Interviewer: Which surface does this nanobody cover on its target, a DUF1798 family protein from Bacillaceae?

The target: MSKTEALALTEQMLKLLDEINDLYEEVRATKKECDFTNEVEPFAKKADELTDSWQQRIEAVIQNEQGHFTGERHVGQVVENIRQLSVQAFYWSTSYSRFKGYLQSTQFLLKTMERQLKESE

The starting nanobody: QVQLQESGGGLVQPGGSLRLSCTASESLSDFYFMGWYRQISGKERELVARIWIGNGDTDYSDSVKGRFTITRDNTKNTVYLQMNSLKRGDTAVYYCNAGRYDGSDVSEIWGQGTQVTVSS

Predicted complex (target, then binder):
């Protein structure tokens, strides 16, 4: 059963969001013009690889729960949000309020799924 | 190789309008963003406008807000920059720029540039 793996990956996704937030706050504060090849590219690839692994595991758990997993309808939204945020964080011109809104909603969705994984047996 | 083809540049009088187009050789669905930078002679390249493909967010430099509008047409793999109320200070080479993810590689792509000249 992959619930332990899905939980570990969900926790890594939450840590990734913290990294994304910290990155954006620094980029915003300094107005740094980030290098795409050496900075954006490797981070975006790493974020996408983690997100793909998470999606695979969480969808397997959802399949085994036969539609009783809270938040199943939002997996695609988490994937879309993280893919976009992991690149947007490098661009200081990104709207602060919209960035923080997507980040906070994604964090909420992941925390909800984390809670459900911890409670399921 | 993904390529970007710009068009729509030219000579226009102050107060006039132009519409730039940038067509990608592949589907826009694989892009994080597309947008425009410009290089005014003697200055560093600067952001003009960017559209984030996944969520439709737009970024504009302060110097063009309210005058320029970036839009997209996914069916034509094209992004447009509508430039209104043009000023002599908008004279520059305009470069299309994109960040793309194709499922395995992340890359940045630049067009060759198109000249916009605002002069009477």
């Amino acid at each position: 059963m992959s619930k332990t793996e899905a939980l570990a990956l969900t926790e890594q996704m939450l840590k990734l969001l913290d990294e994304i937030n910290d990155l954006y706050e620094e980029v915003r504060a300094t107005k740094k013009e980030c290098d795409f090849t050496n900075e954006v590219e490797p981070f975006a690839k790493k974020a996408d690889e983690l997100t793909d692994s998470w999606q695979q595991r969480i969808e397997a758990v959802i399949q085994n729960e036969q539609g009783h997993f809270t938040g199943e309808r939002h997996v695609g939204q988490v994937v879309e949000n993280i893919r976009q945020l992991s690149v947007q964080a490098f661009y200081w011109s990104t709207s602060y309020s919209r960035f923080k809104g997507y980040l906070q909603s994604t964090q909420f969705l992941l925390k909800t799924m984390e809670r459900q994984l911890k409670e399921s047996e | 190789q993904v390529q970007l083809q710009e068009s729509g540049g030219g000579l226009v009088q102050p107060g006039g309008s132009l519409r730039l187009s940038c067509t990608a050789s592949e589907s826009l669905s694989d892009f994080y963003f597309m947008g425009w930078y410009r290089q005014i002679s003697g200055k560093e390249r600067e952001l003009v406008a960017r559209i984030w493909i996944g969520n439709g967010d737009t970024d504009y430099s302060d110097s063009v807000k309210g005058r320029f509008t970036i839009t997209r047409d996914n069916t034509k793999n094209t992004v447009y920059l509508q430039m209104n109320s043009l000023k002599r200070g908008d004279t520059a080479v305009y470069y299309c720029n994109a960040g793309r993810y194709d499922g395995s590689d992340v890359s940045e792509i630049w067009g060759q540039g198109t000249q916009v000249t605002v002069s009477s």

Designer: It covers helices and loops where target F36, V87 and Y91 lie among charged residues such as D48 and R98. Both chains are numbered sequentially, not by an antibody scheme. All structures and binding changes come from computed predictions of each variant's interface, not from measurement.

Interviewer: What does the binder variant Y32M/D57Q/G99D do?

Designer: Binder Y32 in CDR1 rests on target V87, D57 in CDR2 forms a salt bridge with target R98, and G99 in CDR3 grazes target F36. Predicted binding weakens greatly, and no reliable pose emerges to explain why.

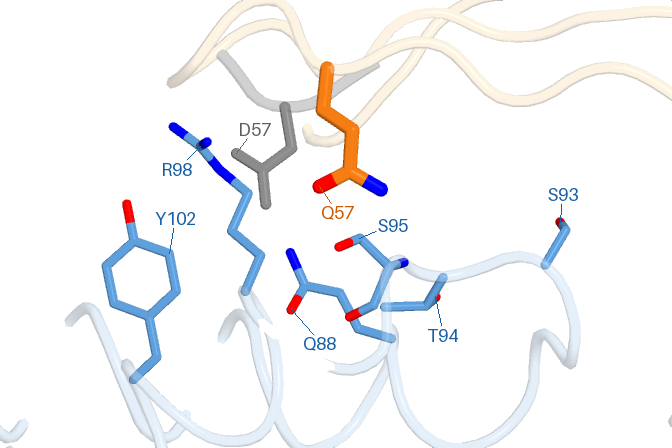
D57Q near target Q88 and R98, with the old side chain gray, the new orange and target residues blue. In every panel, a dashed line is a polar contact in that particular model; some don't hold up in repeat predictions, and the text doesn't count them.

Interviewer: And G54A/D57Y/T58E, all in CDR2?

Designer: The binder's G54 backbone hydrogen-bonds to target Q84, while D57 pairs with target R98 and T58 brushes it. This is predicted to weaken binding sharply. The placement is uncertain, and no single substitution can be blamed.

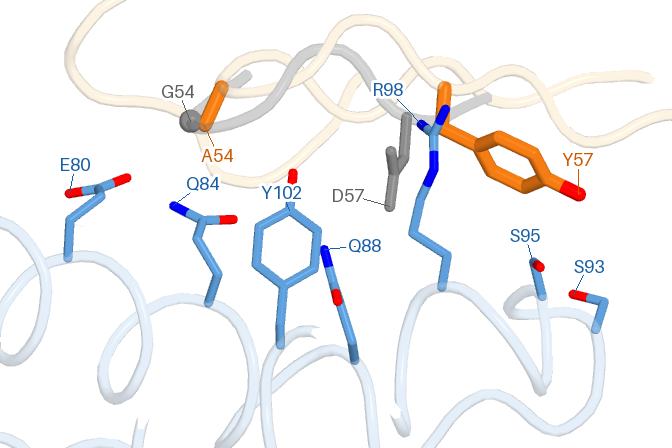
D57Y and G54A near target Q84 and R98.

Interviewer: What about D59E/Y101N/V106T?

Designer: Binder D59 touches target S93, Y101 hydrogen-bonds to target D48, and V106 lies against target F36, E41, A44 and K45. Modelled binding is much weaker. E59 adds hydrogen bonds to target S93 and T94, but N101 hardly reaches D48 and T106 loses A44 and K45, losses that may outweigh the gain.

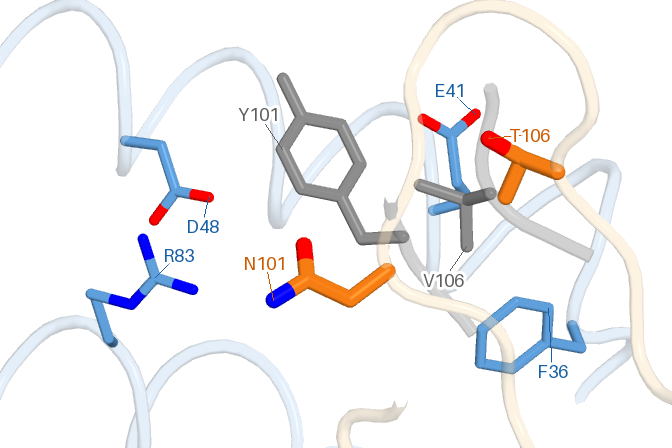
V106T and Y101N near target F36 and D48, with the old binder laid onto the new pose.

Interviewer: How does S104Y/V106S fare?

Designer: In CDR3, S104 skims target K45, which V106 also touches. Predicted binding is essentially unchanged, so the start remains the running best. Y104 finds no stable partner and S106 keeps only target F36 and E41. New contacts from binder D59 to target T94 and S95 may compensate.

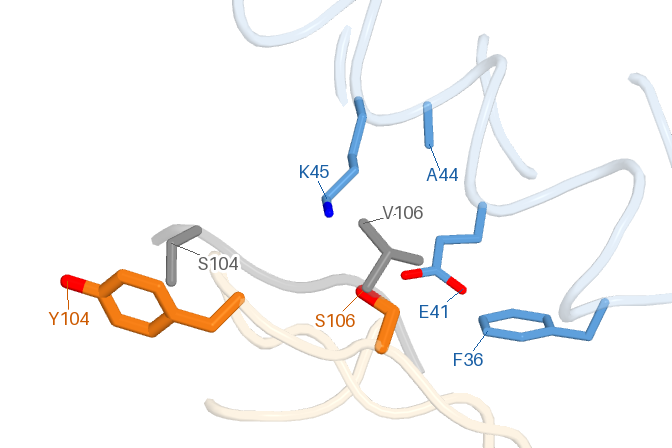
V106S and S104Y near target F36, E41 and K45.

Interviewer: And D57Q alone?

Designer: Replacing the acid paired with target R98 is predicted to weaken binding. Glutamine still touches R98 and hydrogen-bonds to target Q88, but a neutral amide apparently cannot replace the charge attraction.

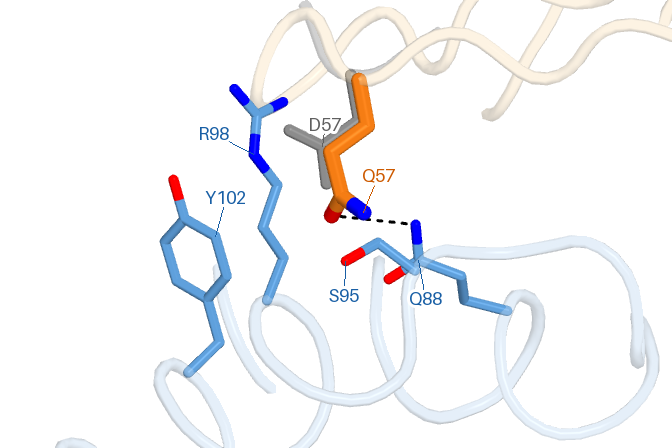
D57Q near target Q88 and R98.

Interviewer: What happens with Y32F/G99S?

Designer: Y32 sits on target V87, and G99 at the edge of target F36. Expected binding drops steeply, leaving no dependable pose. Either losing the tyrosine's hydroxyl or adding a polar serine could be responsible.

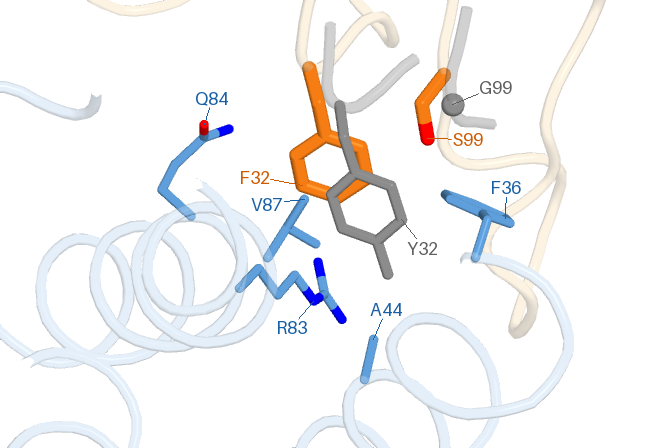
Y32F and G99S near target F36 and V87.

Interviewer: And Y32H/D57A?

Designer: These replace the binder's partners for target V87 and R98, and are predicted to weaken binding severely. No trustworthy pose results, though losing the charge at 57 probably contributes.

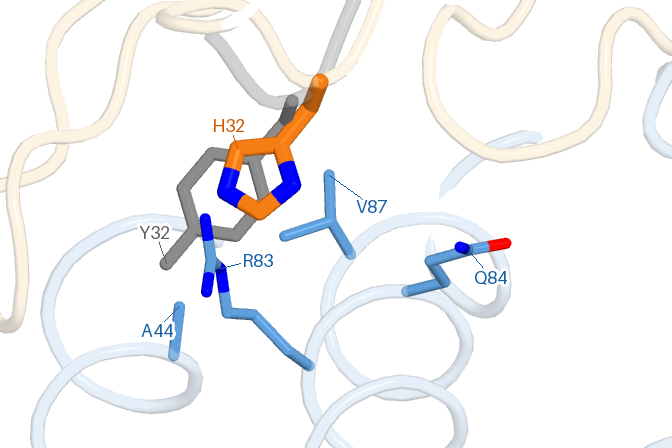
Y32H near target R83, Q84 and V87.

Interviewer: How about Y32D/D105L/S107G?

Designer: Besides Y32 on target V87, this changes D105, salt-bridged to target K45, and S107, which grazes target F36 and E41. Binding is computed to be far weaker, with a pose too uncertain to interpret.

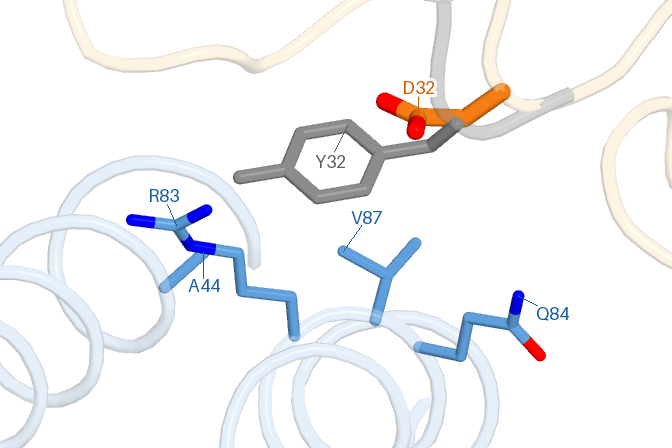
Y32D near target A44, R83 and V87.

Interviewer: What does Y101R do?

Designer: This CDR3 tyrosine leans on target D48 and hydrogen-bonds to it. Arginine is predicted to strengthen binding, and the variant becomes the running best. R101 forms a salt bridge with D48, which also gains a hydrogen bond from binder Y32. That seems to outweigh the nearby positive charge of target R83 and the loss of binder D105's salt bridge.

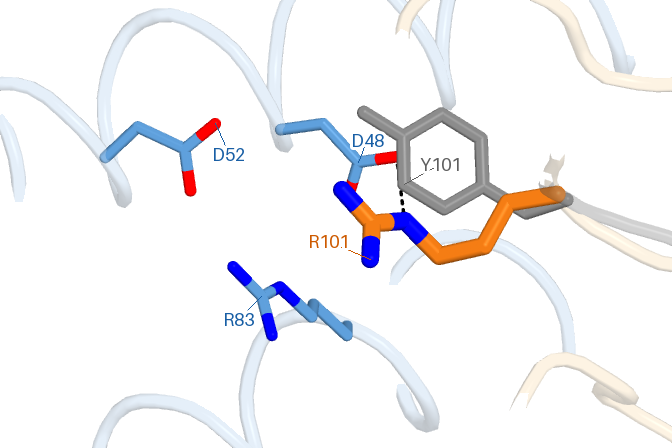
Y101R near target D48, D52 and R83.

Interviewer: With R101 carried forward, what about F33L?

Designer: F33 in CDR1 spans target F36, V87 and Y91. The prediction is weaker binding. The pose shifts and leucine keeps only Y91, suggesting that the broader ring covers this hydrophobic patch better.

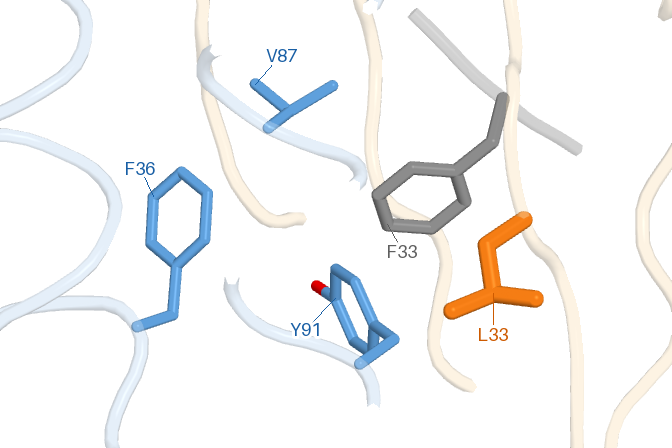
F33L near target F36, V87 and Y91.

Interviewer: And G99V?

Designer: The glycine scarcely meets target F36. Predicted binding stays about level, so valine is not kept here. It does press against F36, and binder D105 regains its salt bridge, but binder F33 loses target F36 and V87, perhaps an even trade.

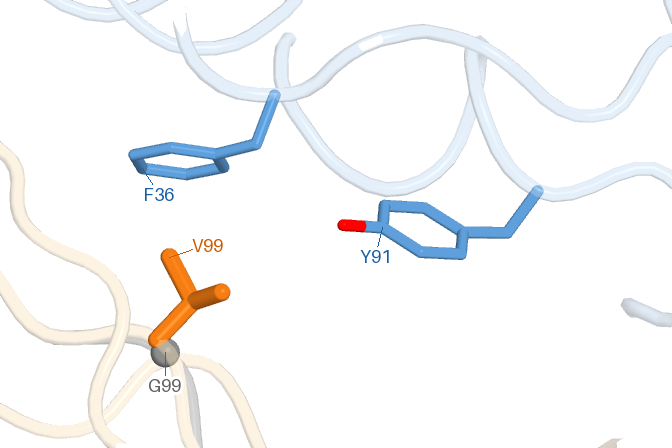
G99V near target F36 and Y91.

Interviewer: What comes of R50F/D59T?

Designer: In CDR2, R50 lies against target Y91 and hydrogen-bonds to S93, while D59 touches target S93 and T94. The pair is predicted to weaken binding greatly. F50 keeps Y91 but cannot make the hydrogen bond, and T59 loses T94, so a looser hold on this loop is a plausible cause.

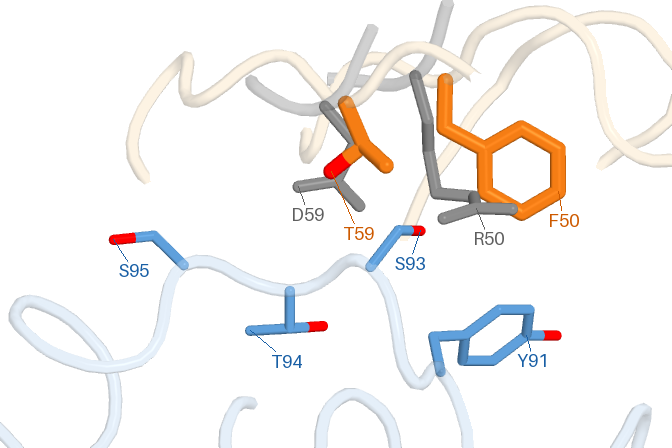
D59T and R50F near target Y91, S93 and T94.

Interviewer: And F33L/R50L/I53L?

Designer: F33 covers the hydrophobic patch, R50 holds target Y91 and S93, and I53 brushes target Q84. Modelled binding falls sharply. L33 and L50 retain only Y91, and L53 has no lasting contact. The losses at 50 probably compound the cost of F33L.

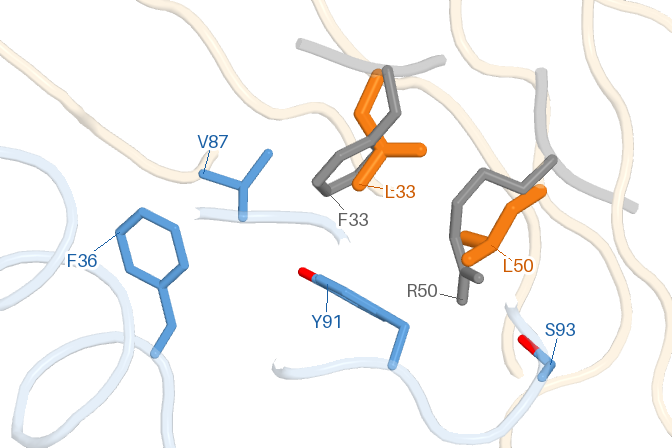
F33L and R50L near target F36, Y91 and S93.

Interviewer: What about S107D?

Designer: This CDR3 serine lightly touches target F36 and E41. Aspartate is predicted to weaken binding. It grazes only F36, and repulsion from acidic E41 is possible, though the contacts explain little.

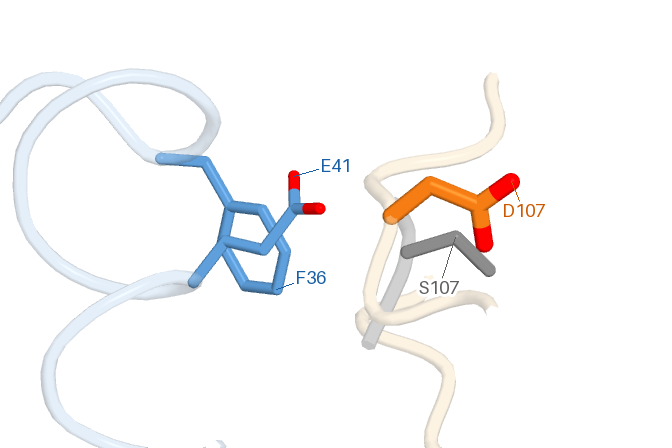
S107D near target F36 and E41.

Interviewer: How does N55Y/S104Y/V106L fare?

Designer: N55 hydrogen-bonds to target Q88 and touches Y102, S104 skims target K45, and V106 meets target F36, E41 and A44. Predicted binding strengthens, and all three join the running best. Y55 contacts target E80 and Y102 and hydrogen-bonds to N81. Y104 lies along target K45, D48, E49 and D52, hydrogen-bonding to the last, while L106 keeps valine's partners. The tyrosines may help by covering more helical surface, but Y104 found no partner alongside S106, so the credit belongs to the combination.

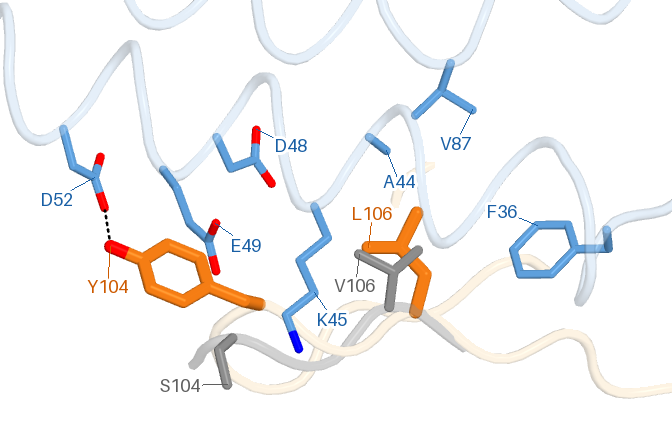
V106L and S104Y near target F36, K45 and D52.

Interviewer: From there, what does D59N/Y104H/S107P do?

Designer: Binder D59 now touches target S93 and T94, hydrogen-bonds to the S95 backbone and pairs with R98. Y104 holds target D52 and its neighbours, and S107 grazes target F36. Much weaker binding is predicted. N59 keeps only S93 and H104 loses its hold on the helix, which likely outweighs proline's contacts with target F36, T37 and E41.

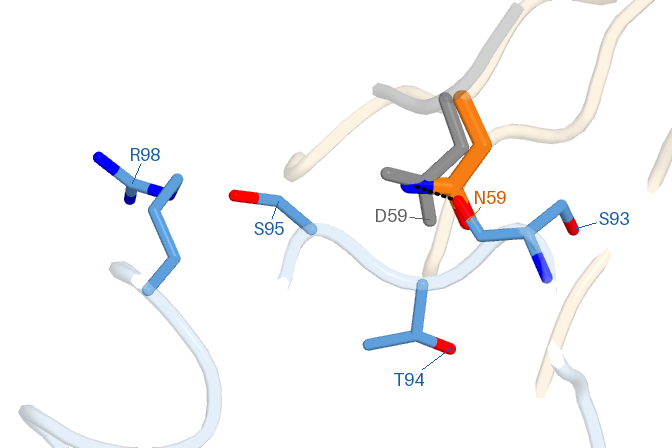
D59N near target S93, S95 and R98.

Interviewer: And D59H/G99V?

Designer: D59 has those same loop contacts and its bridge to target R98, while G99 just reaches target F36. This variant is predicted to strengthen binding and becomes the running best. The pose shifts: H59 settles against target W92 and S93, V99 meets F36, and binder framework Y37 hydrogen-bonds to target E33. Since G99V alone made little difference earlier, histidine against tryptophan may matter, but the background has changed and the two substitutions may cooperate.

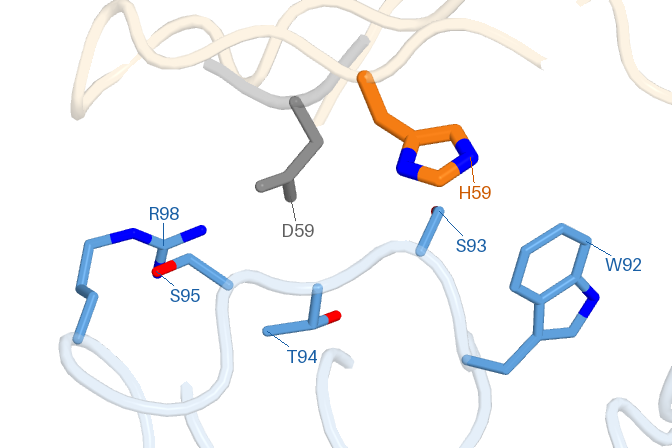
D59H near target W92, S93 and R98.

Interviewer: Which design is best overall?

Designer: The one carrying N55Y/D59H/G99V/Y101R/S104Y/V106L. Its interface is confidently modelled, and its predicted binding is far stronger than at the start.

Its sequence: QVQLQESGGGLVQPGGSLRLSCTASESLSDFYFMGWYRQISGKERELVARIWIGYGDTHYSDSVKGRFTITRDNTKNTVYLQMNSLKRGDTAVYYCNAVRRDGYDLSEIWGQGTQVTVSS

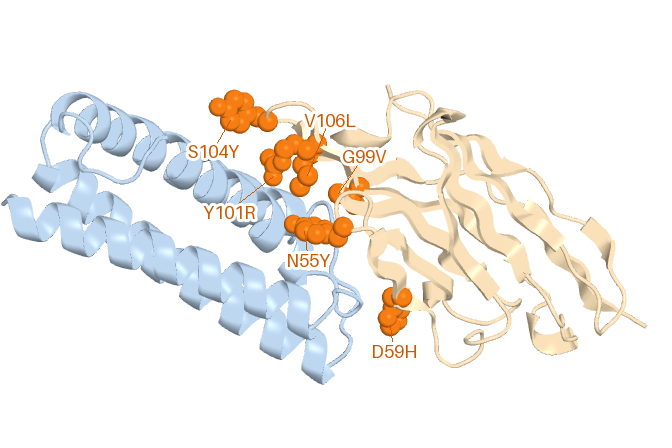
The final complex, with the target pale blue, the binder pale orange and side chains that differ from the start as orange spheres.

Interviewer: What does this target want from a binder?

Designer: The predictions favor hydrophobic cover flanked by complementary charges. In the final model, binder V99 and L106 cover target F36, Y32 and L106 meet target V87, and aromatic F33 and W52 rest on target Y91. Single substitutions give the clearest support to phenylalanine at binder 33, aspartate at 57 facing target R98, and arginine at 101 facing target D48. Combinations support tyrosines at 55 and 104 against the helices, histidine at 59 beside target W92, and keeping R50 hydrogen-bonded to target S93.

They disfavor neutralizing binder D57, shrinking F33 to leucine, and placing an acid at 107 near target E41. Replacing Y32 also looks risky, although it only ever changes alongside other residues.